Client: The target is a phage tail protein, or possibly one domain of it, with this sequence: MALTEQERAVLLARLDEAREALHQMELGRAEISLSYNGESVTYAAANIGALRQYVRDLEAKLGLRRFARARSRGVIFG

The starting binder is an antibody Fv: VH: EVKLEESGGGLVQPGGSMKLSCVASGFSLSKYDMNWVRQSPEKGLDWVAEILTKKLKLVTHYAESVKGRFTISRDDSKNSVYLQMNNLRPEDTGIYYCTPLDIDDDYWGQGTLVTVSA VL: DVVMTQTPLSLPVSLGDQASISCRSSQSVEDFQGFNSLHWFLQKPGQSPKLLIYKVSNRYSGVPERFSGSGSGTDFTLKISRVEAEDLGVYFCSQHSLASITFGGGTKLEIK

Folding the sequences together gives this model.
Amino acid sequence: MALTEQERAVLLARLDEAREALHQMELGRAEISLSYNGESVTYAAANIGALRQYVRDLEAKLGLRRFARARSRGVIFG
Amino acid sequence: EVKLEESGGGLVQPGGSMKLSCVASGFSLSKYDMNWVRQSPEKGLDWVAEILTKKLKLVTHYAESVKGRFTISRDDSKNSVYLQMNNLRPEDTGIYYCTPLDIDDDYWGQGTLVTVSA
Amino acid sequence: DVVMTQTPLSLPVSLGDQASISCRSSQSVEDFQGFNSLHWFLQKPGQSPKLLIYKVSNRYSGVPERFSGSGSGTDFTLKISRVEAEDLGVYFCSQHSLASITFGGGTKLEIK
């Protein structure tokens, strides 16, 4: 599946936002909300795995994953 | 009370230009990616353009049929979204709606009619 | 782009009948959470479209229980268990994938 330049630009913007959100939560922020595809989703400890998966899915669609995805490098964030 | 109100439509000749406006009241547009969707008897509902939030750097996305001719923009301080349409063609005729296309907040305006005819 | 194909284009019914409308996508409409981002709108005469069903099977606020959605993969169905006069109009399916938004061609629900 080939992305148009416009589709790529949209996905890159959402990836940047998602990565920043994940980073803030790993730094200890209790909740963060993202709004995309006509839906608002609030992420917290109970569903942070969904945010990680969202980041991975965006990276895959953009062709940015160069290796098989490592689920964890033996590090638990918490 | 939540309301979206489109305006600026009318009759225009092929090759002409027109600018549509959409003003929100009762809620802040700044939280939503915003869209223009048009409707004609021949083509039904046809997505036209999207502009993301300022947080998402106002990224825009256009249907291939309007790319290069139409420009979507927003002014969150005026709670408004715009569609500049240039080099209009008869196939651009339709009712133009402004909407976030949001499953939590299903907001649509009444539409504004654009007629492109010689 | 994801092409959304609706059938039938016109669906004549009698009041009280069950109605069934089909929507097929040319490719997956799955979102980041693994849900199909497939929605249904109803446009009554002289009105703007209104969201009816989101993510295949969830009724939007205020939508009667006689409306139900189902489907998986690329094949989706909207059912109305007992058609009432207020249900008449044009039904559109749509998909809202991460990179595109497209609509089906519409199905007009009308009285025989």
């Amino acid at each position: 599946m080939a992305l148009t330049e416009q589709e790529r630009a949209v996905l890159l913007a959402r990836l940047d936002e998602a990565r920043e959100a994940l980073h803030q939560m790993e730094l200890g922020r209790a909740e963060i909300s993202l709004s995309y595809n006509g839906e608002s989703v609030t992420y917290a400890a109970a569903n942070i795995g969904a945010l990680r998966q969202y980041v991975r899915d965006l990276e895959a669609k953009l062709g940015l994953r160069r290796f098989a995805r490592a689920r964890s490098r033996g590090v638990i964030f918490g | 009370e939540v309301k979206l109100e489109e305006s600026g439509g009318g009759l225009v000749q092929p090759g002409g230009s027109m600018k549509l406006s959409c003003v929100a009241s009762g809620f802040s547009l700044s939280k939503y990616d915003m869209n223009w969707v048009r409707q004609s008897p021949e083509k039904g509902l046809d997505w036209v353009a999207e502009i993301l939030t300022k947080k998402l750097k106002l990224v825009t996305h256009y249907a291939e049929s309007v790319k290069g001719r139409f420009t979507i923009s927003r002014d969150d301080s005026k709670n408004s979204v715009y569609l500049q349409m240039n080099n209009l063609r008869p196939e651009d005729t339709g009712i133009y709606y402004c909407t976030p296309l949001d499953i939590d907040d299903d907001y649509w305006g009444q539409g504004t009619l654009v007629t492109v005819s010689a | 782009d994801v092409v959304m194909t609706q059938t039938p284009l016109s669906l004549p019914v009698s009041l009280g009948d069950q109605a069934s409308i089909s929507c097929r996508s040319s490719q997956s409409v799955e979102d980041f959470q693994g849900f199909n981002s497939l929605h249904w709108f109803l446009q009554k005469p002289g009105q703007s479209p209104k969201l009816l069903i989101y993510k295949v099977s969830n009724r939007y606020s205020g939508v009667p229980e006689r409306f139900s959605g189902s489907g998986s993969g690329t094949d989706f169905t909207l059912k109305i268990s007992r058609v009432e006069a207020e249900d008449l109009g044009v039904y559109f399916c749509s998909q809202h994938s991460l990179a595109s938004i497209t609509f089906g061609g519409g199905t007009k629900l009308e009285i025989k």

What is the site like?

Consultant: It combines helical surfaces with two short strands and the loop joining them. The structures here are model-generated, and binding effects are predicted from their interfaces rather than measured. The starting Fv has no reliable pose. H: and L: mark heavy and light chain residues, numbered sequentially along each chain, and target residues have no prefix.

Client: What does L:F32Y do in CDR-L1?

Consultant: It is expected to reduce affinity. The swap adds a hydroxyl to the ring, but neither version docks convincingly, so contacts cannot explain the result.

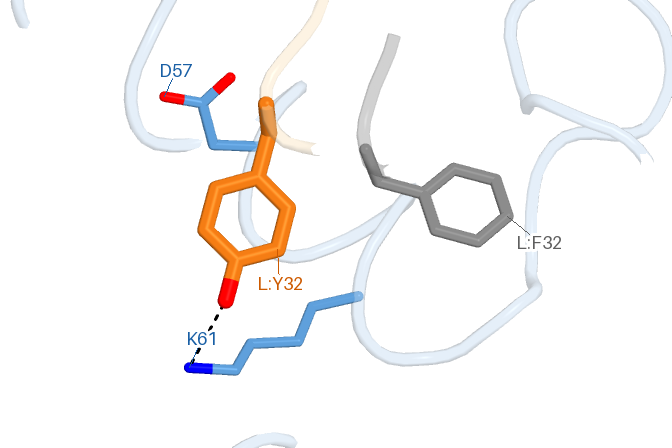
L:F32Y near Asp57 and Lys61, with the old binder overlaid on the new pose; the old side chain is gray, the new orange and target residues blue. Throughout, dashed lines are the polar contacts of just the one model drawn; the description keeps to bonds found in a majority of the models.

Client: And L:S37F, in the same loop?

Consultant: This is also expected to reduce affinity. A small polar side chain becomes a bulky aromatic one, and the pose stays uncertain.

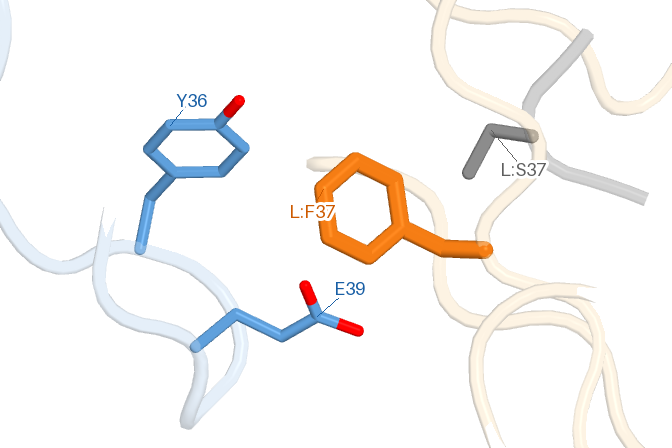
L:S37F with Tyr36 and Glu39.

Client: What about H:L52F/L:L98I?

Consultant: The pair is expected to reduce affinity. It reshapes hydrophobic side chains in CDR-H2 and CDR-L3, with no dependable contacts to interpret.

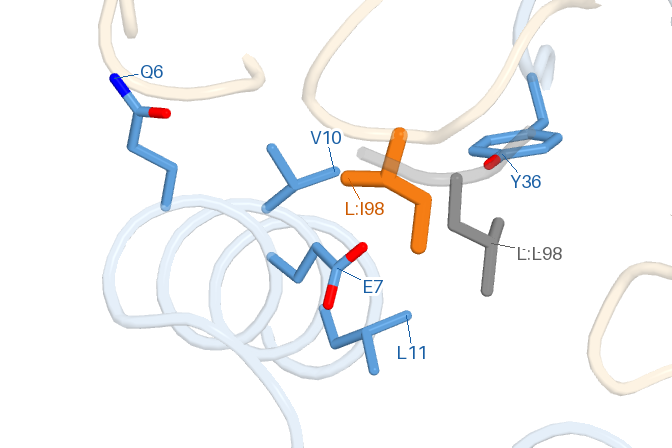
L:L98I near Glu7, Val10 and Leu11, with the old binder overlaid on the new pose.

Client: How does H:D102S fare in CDR-H3?

Consultant: It is expected to enhance affinity greatly, and this candidate becomes the parent sequence. A credible pose appears, with H:Ser102 resting against Gly38 and hydrogen bonding to its backbone. Removing a negative charge near Glu39 may ease the approach.

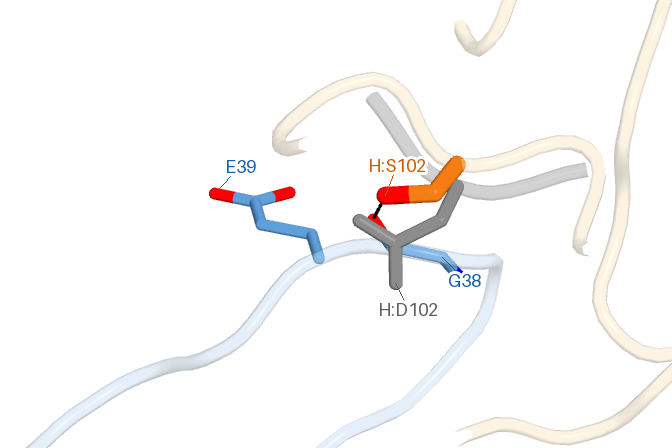
H:D102S with Gly38 and Glu39.

Client: Suppose we add H:L52F/L:S97K?

Consultant: That is expected to reduce affinity sharply. H:Leu52 grazes Val10, Ala13 and Arg14, while L:Ser97 brushes Asn37. With both enlarged, the pose becomes unreliable, perhaps through crowding at either position.

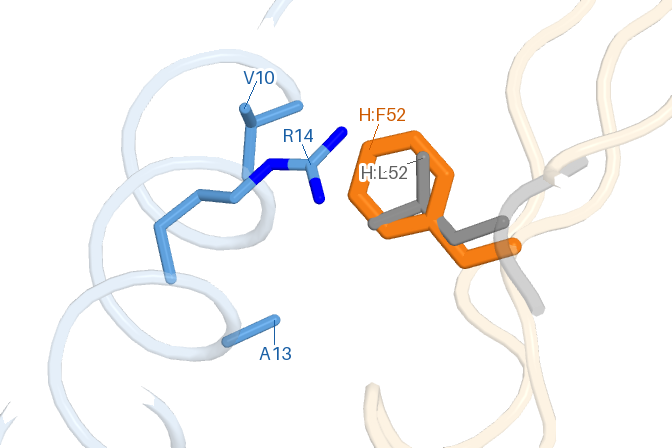
H:L52F with Val10, Ala13 and Arg14.

Client: What of H:K55Y in CDR-H2?

Consultant: Alone, it is expected to reduce affinity greatly. H:Lys55 lies against Glu17 and forms a salt bridge with it. Tyrosine leaves no convincing pose, suggesting that positive charge matters here.

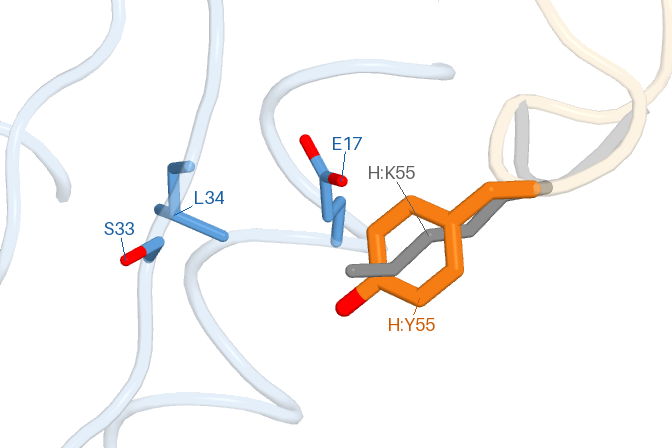
H:K55Y near Glu17, Ser33 and Leu34, with the variant overlaid on the earlier pose.

Client: And L:Q33M/L:H96R?

Consultant: Together they are expected to enhance affinity, and both join the parent sequence. L:Gln33 hydrogen bonds to Tyr36, whereas methionine nestles against both Tyr36 and Tyr54, as suits a flexible nonpolar side chain. L:Arg96 packs against Asn37, replacing the histidine's backbone hydrogen bond.

Elsewhere, L:Asp31 gains a hydrogen bond to Tyr36, L:Leu98 meets Glu7, and L:Ala99 meets Gln6. Neither swap can take sole credit.

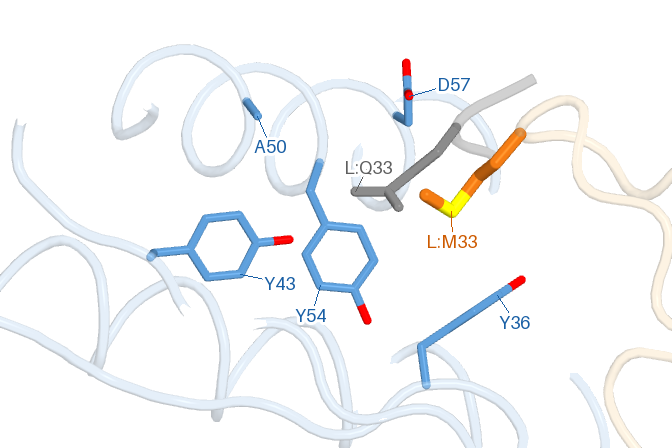
L:Q33M with Tyr36, Tyr54 and Asp57.

Client: What happens with H:D33T/H:D104N?

Consultant: This candidate is expected to reduce affinity substantially. In the parent sequence, H:Asp33 of CDR-H1 forms a salt bridge with Arg14, and H:Asp104 of CDR-H3 hydrogen bonds to the Ser40 backbone. Neutralizing both leaves the pose uncertain, and either loss could be responsible.

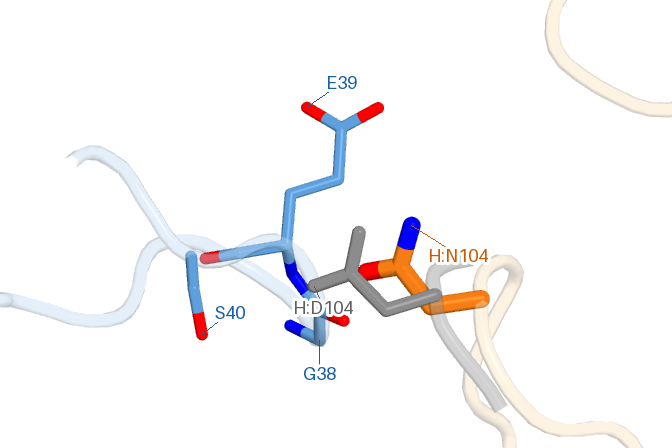
H:D104N with Gly38, Glu39 and Ser40.

Client: How about H:D104G/L:A99H?

Consultant: Again, the swaps are expected to reduce affinity greatly, and no reliable pose remains. Glycine has no side chain to reach Ser40, and histidine may be too large where L:Ala99 fits against Gln6 and Glu7.

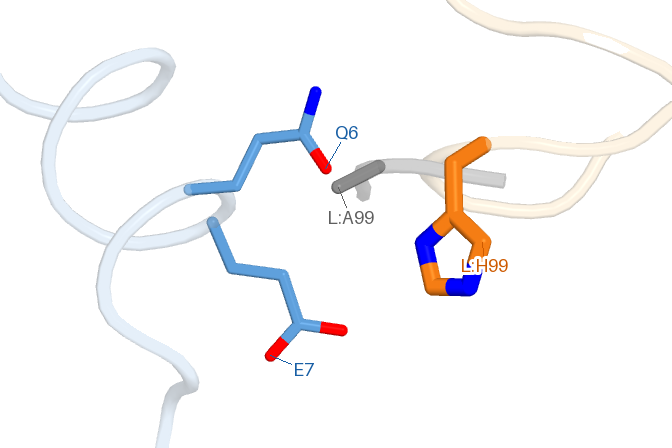
L:A99H with Gln6 and Glu7.

Client: What does H:K55R/L:S37F give?

Consultant: It is expected to enhance affinity, so the parent sequence takes both swaps. H:Lys55 by now only skims Glu17 and Ser33, whereas the longer arginine forms a salt bridge with Glu17 and hydrogen bonds to the Ser33 backbone. L:Phe37 covers Tyr36 and Asn37, where serine just brushes Asn37, and L:Met33 also reaches Asp57.

L:S37F alone is unfavorable in the starting design, so it may need an established pose, or the arginine may supply the gain.

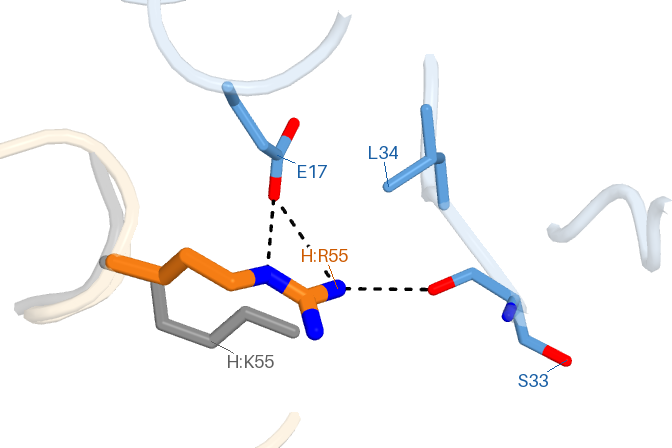
H:K55R with Glu17, Ser33 and Leu34.

Client: And its neighbor, H:L56F?

Consultant: That swap is expected to reduce affinity markedly. Leucine sits against Ala13, Arg14 and Glu17, while phenylalanine keeps only Ala13 and Glu17. H:Arg55 also loses its bond to Ser33. Although H:Leu52 now packs against Arg14 and L:Phe35 against Ile76, the rigid ring seems to fit this helix poorly.

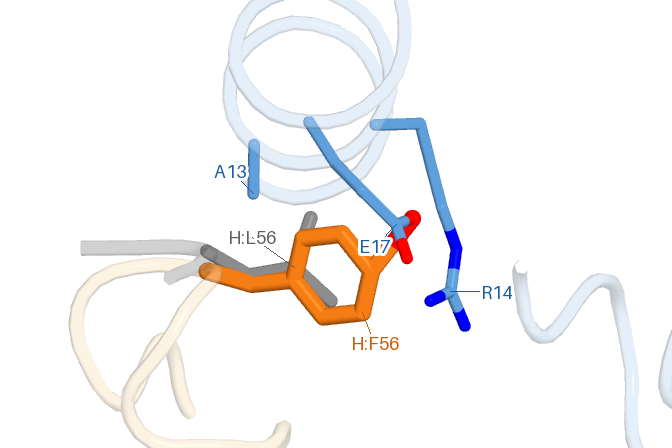
H:L56F with Ala13, Arg14 and Glu17.

Client: What about L:F35K/L:S97G?

Consultant: These swaps are expected to enhance affinity and pass into the parent sequence. L:Phe35 has no consistent partner, but lysine forms a salt bridge with Glu39. L:Gly97 hydrogen bonds to Asn37 through its backbone, perhaps approaching more closely than serine can. The gain comes despite losing the hydrogen bonds from H:Ser102 to Gly38 and L:Asp31 to Tyr36.

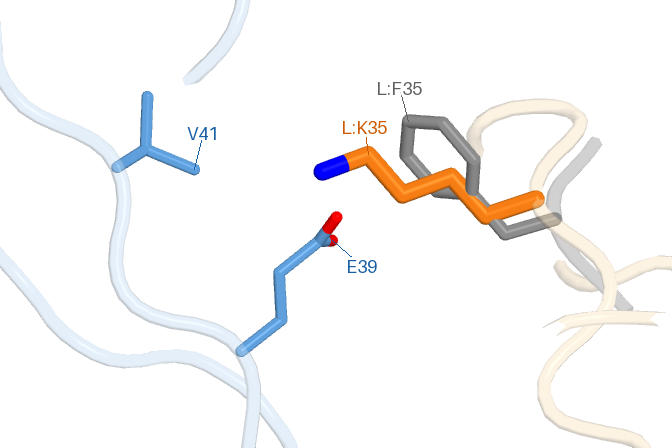
L:F35K with Glu39 and Val41.

Client: How does H:S102L/L:R96S compare?

Consultant: It is expected to reduce affinity steeply. Leucine makes fuller contact with Gly38, but serine gives up L:Arg96's packing and hydrogen bond at Asn37. The L:Lys35 salt bridge and L:Gly97 hydrogen bond vanish too. L:Phe32 moves from Leu11 to Tyr36, and L:Asp31 regains its bond there, apparently without compensating.

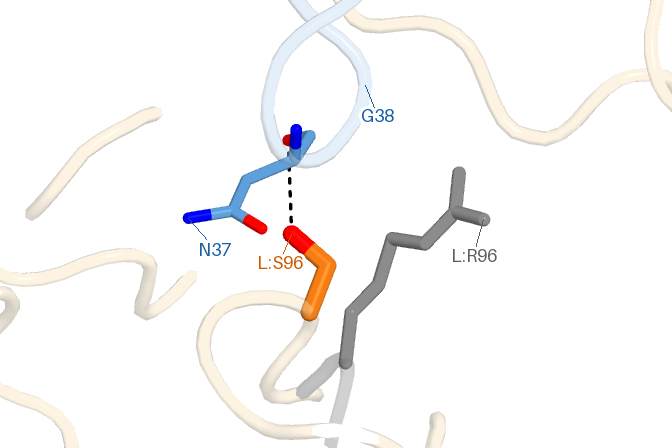
L:R96S with Asn37 and Gly38.

Client: And H:L52Y/L:F37G?

Consultant: This pair is expected to reduce affinity greatly. Tyrosine presses more closely on Val10 and Arg14, and H:Ser102 recovers its bond to Gly38. However, glycine abandons Tyr36 and Asn37, and the L:Lys35 and L:Gly97 interactions disappear. The L:Phe37 ring may help hold the target loop in place.

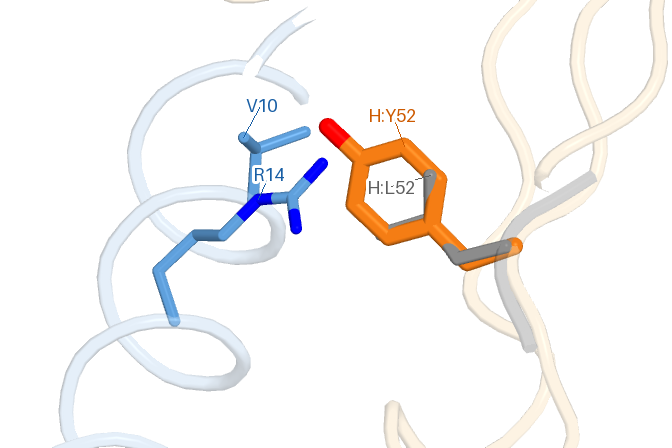
H:L52Y with Val10 and Arg14.

Client: What follows from H:D104K/L:M33P?

Consultant: They are expected to reduce affinity severely. Lysine reverses the charge and trades the Ser40 bond for a glancing touch on Gly38. Proline keeps Asp57 but loses both tyrosines. The H:Asp33 salt bridge also goes, along with framework contacts from H:His61 to Val10 and H:Lys67 to Gln6, suggesting a wider shift.

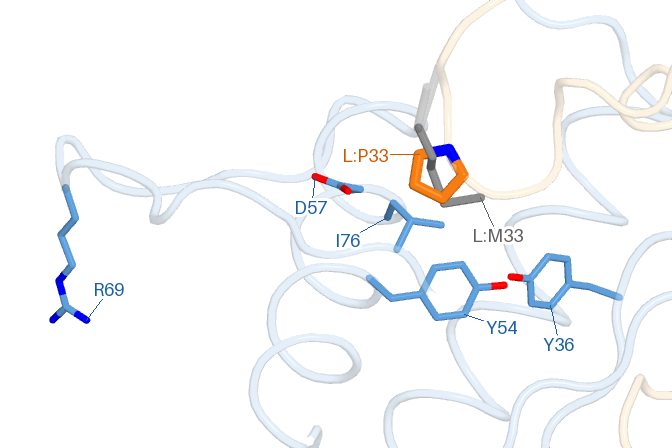
L:M33P with Tyr36, Tyr54 and Asp57.

Client: And H:R55K/L:M33P?

Consultant: That combination is expected to reduce affinity. Lysine forms a salt bridge with Glu17, where arginine now only packs, but proline holds no lasting contact. L:Asp31 gains Lys61 and L:Phe32 swaps Leu11 for Tyr54, while the salt bridges to Arg14 and from L:Lys35 to Glu39 break. Proline may distort CDR-L1, though it is never tested alone.

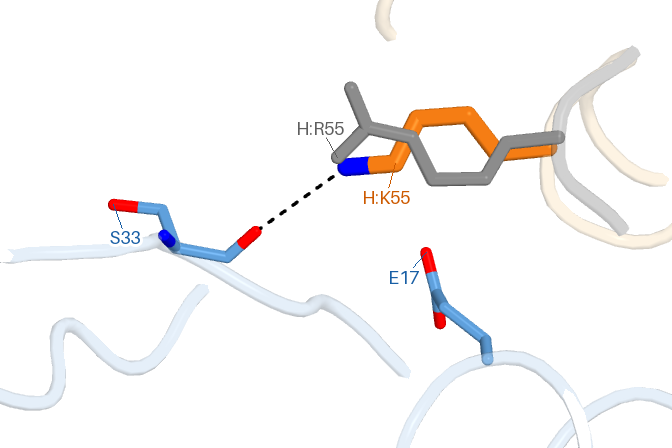
H:R55K with Glu17 and Ser33.

Client: What about L:F32Q/L:G97P?

Consultant: It is expected to reduce affinity. L:Phe32 lies against Leu11, Asp57, Leu58 and Lys61, whereas polar glutamine merely grazes Asp57 and Ala60. Proline, which has no backbone NH, loses the bond to Asn37. L:Leu98 shifts from Leu11 to Lys61, and L:Ala99 from Gln6 to Val10.

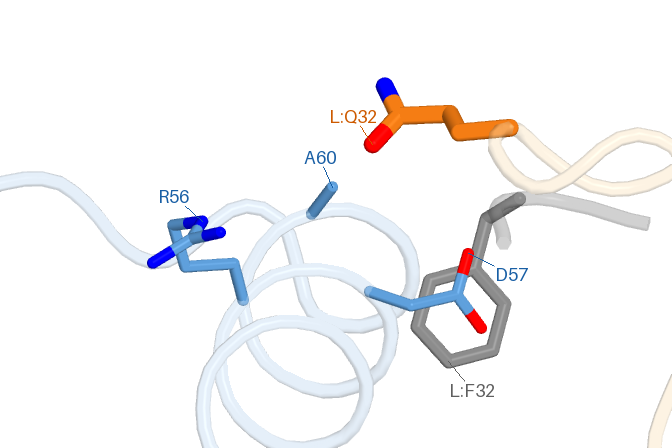
L:F32Q near Arg56, Asp57 and Ala60, with the old binder overlaid on the new pose.

Client: Which design comes out best?

Consultant: The one carrying H:K55R/H:D102S/L:Q33M/L:F35K/L:S37F/L:H96R/L:S97G. These swaps are expected to enhance affinity greatly over the start, and the modelled interface is confident. Its sequence is: VH: EVKLEESGGGLVQPGGSMKLSCVASGFSLSKYDMNWVRQSPEKGLDWVAEILTKRLKLVTHYAESVKGRFTISRDDSKNSVYLQMNNLRPEDTGIYYCTPLSIDDDYWGQGTLVTVSA VL: DVVMTQTPLSLPVSLGDQASISCRSSQSVEDFMGKNFLHWFLQKPGQSPKLLIYKVSNRYSGVPERFSGSGSGTDFTLKISRVEAEDLGVYFCSQRGLASITFGGGTKLEIK

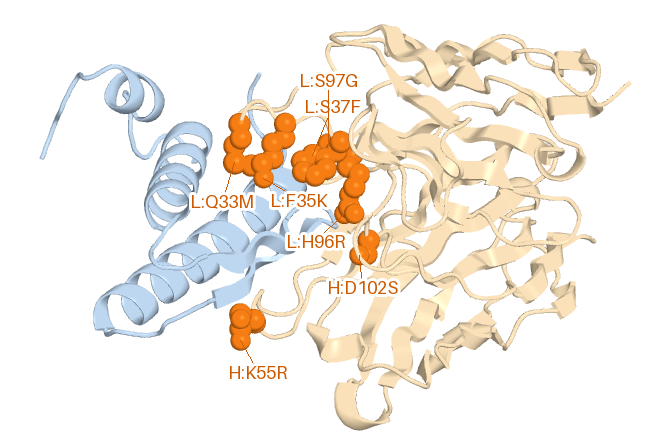
The final complex, with the target pale blue, the binder pale orange and side chains that differ from the start as orange spheres.

Client: So what does this target want from a binder?

Consultant: The predictions favor a close fit around the Tyr36 to Ser40 stretch. That means nonpolar L:Met33 and L:Phe37 against Tyr36, L:Arg96 and L:Gly97 at Asn37, and positive L:Lys35 and L:Lys55 facing Glu39. In CDR-H3, they favor small, neutral H:Ser102, a backbone bond from H:Ile103 to Gly38, and H:Asp104 at Ser40.

Along the helices, they favor complementary charges, with H:Asp33 at Arg14, H:Lys57 at Asp16 and H:Arg55 near Glu17. Hydrophobic packing comes from H:Leu56 at Ala13, and from L:Phe32 and L:Leu98 at Leu11.

They disfavor the aromatic swaps tried at H:Lys55 and H:Leu56. Less certainly, since the swaps come paired, they also argue against rings at H:Leu52, replacing H:Asp104, bulk at L:Gly97 or L:Ala99, and proline at L:Met33.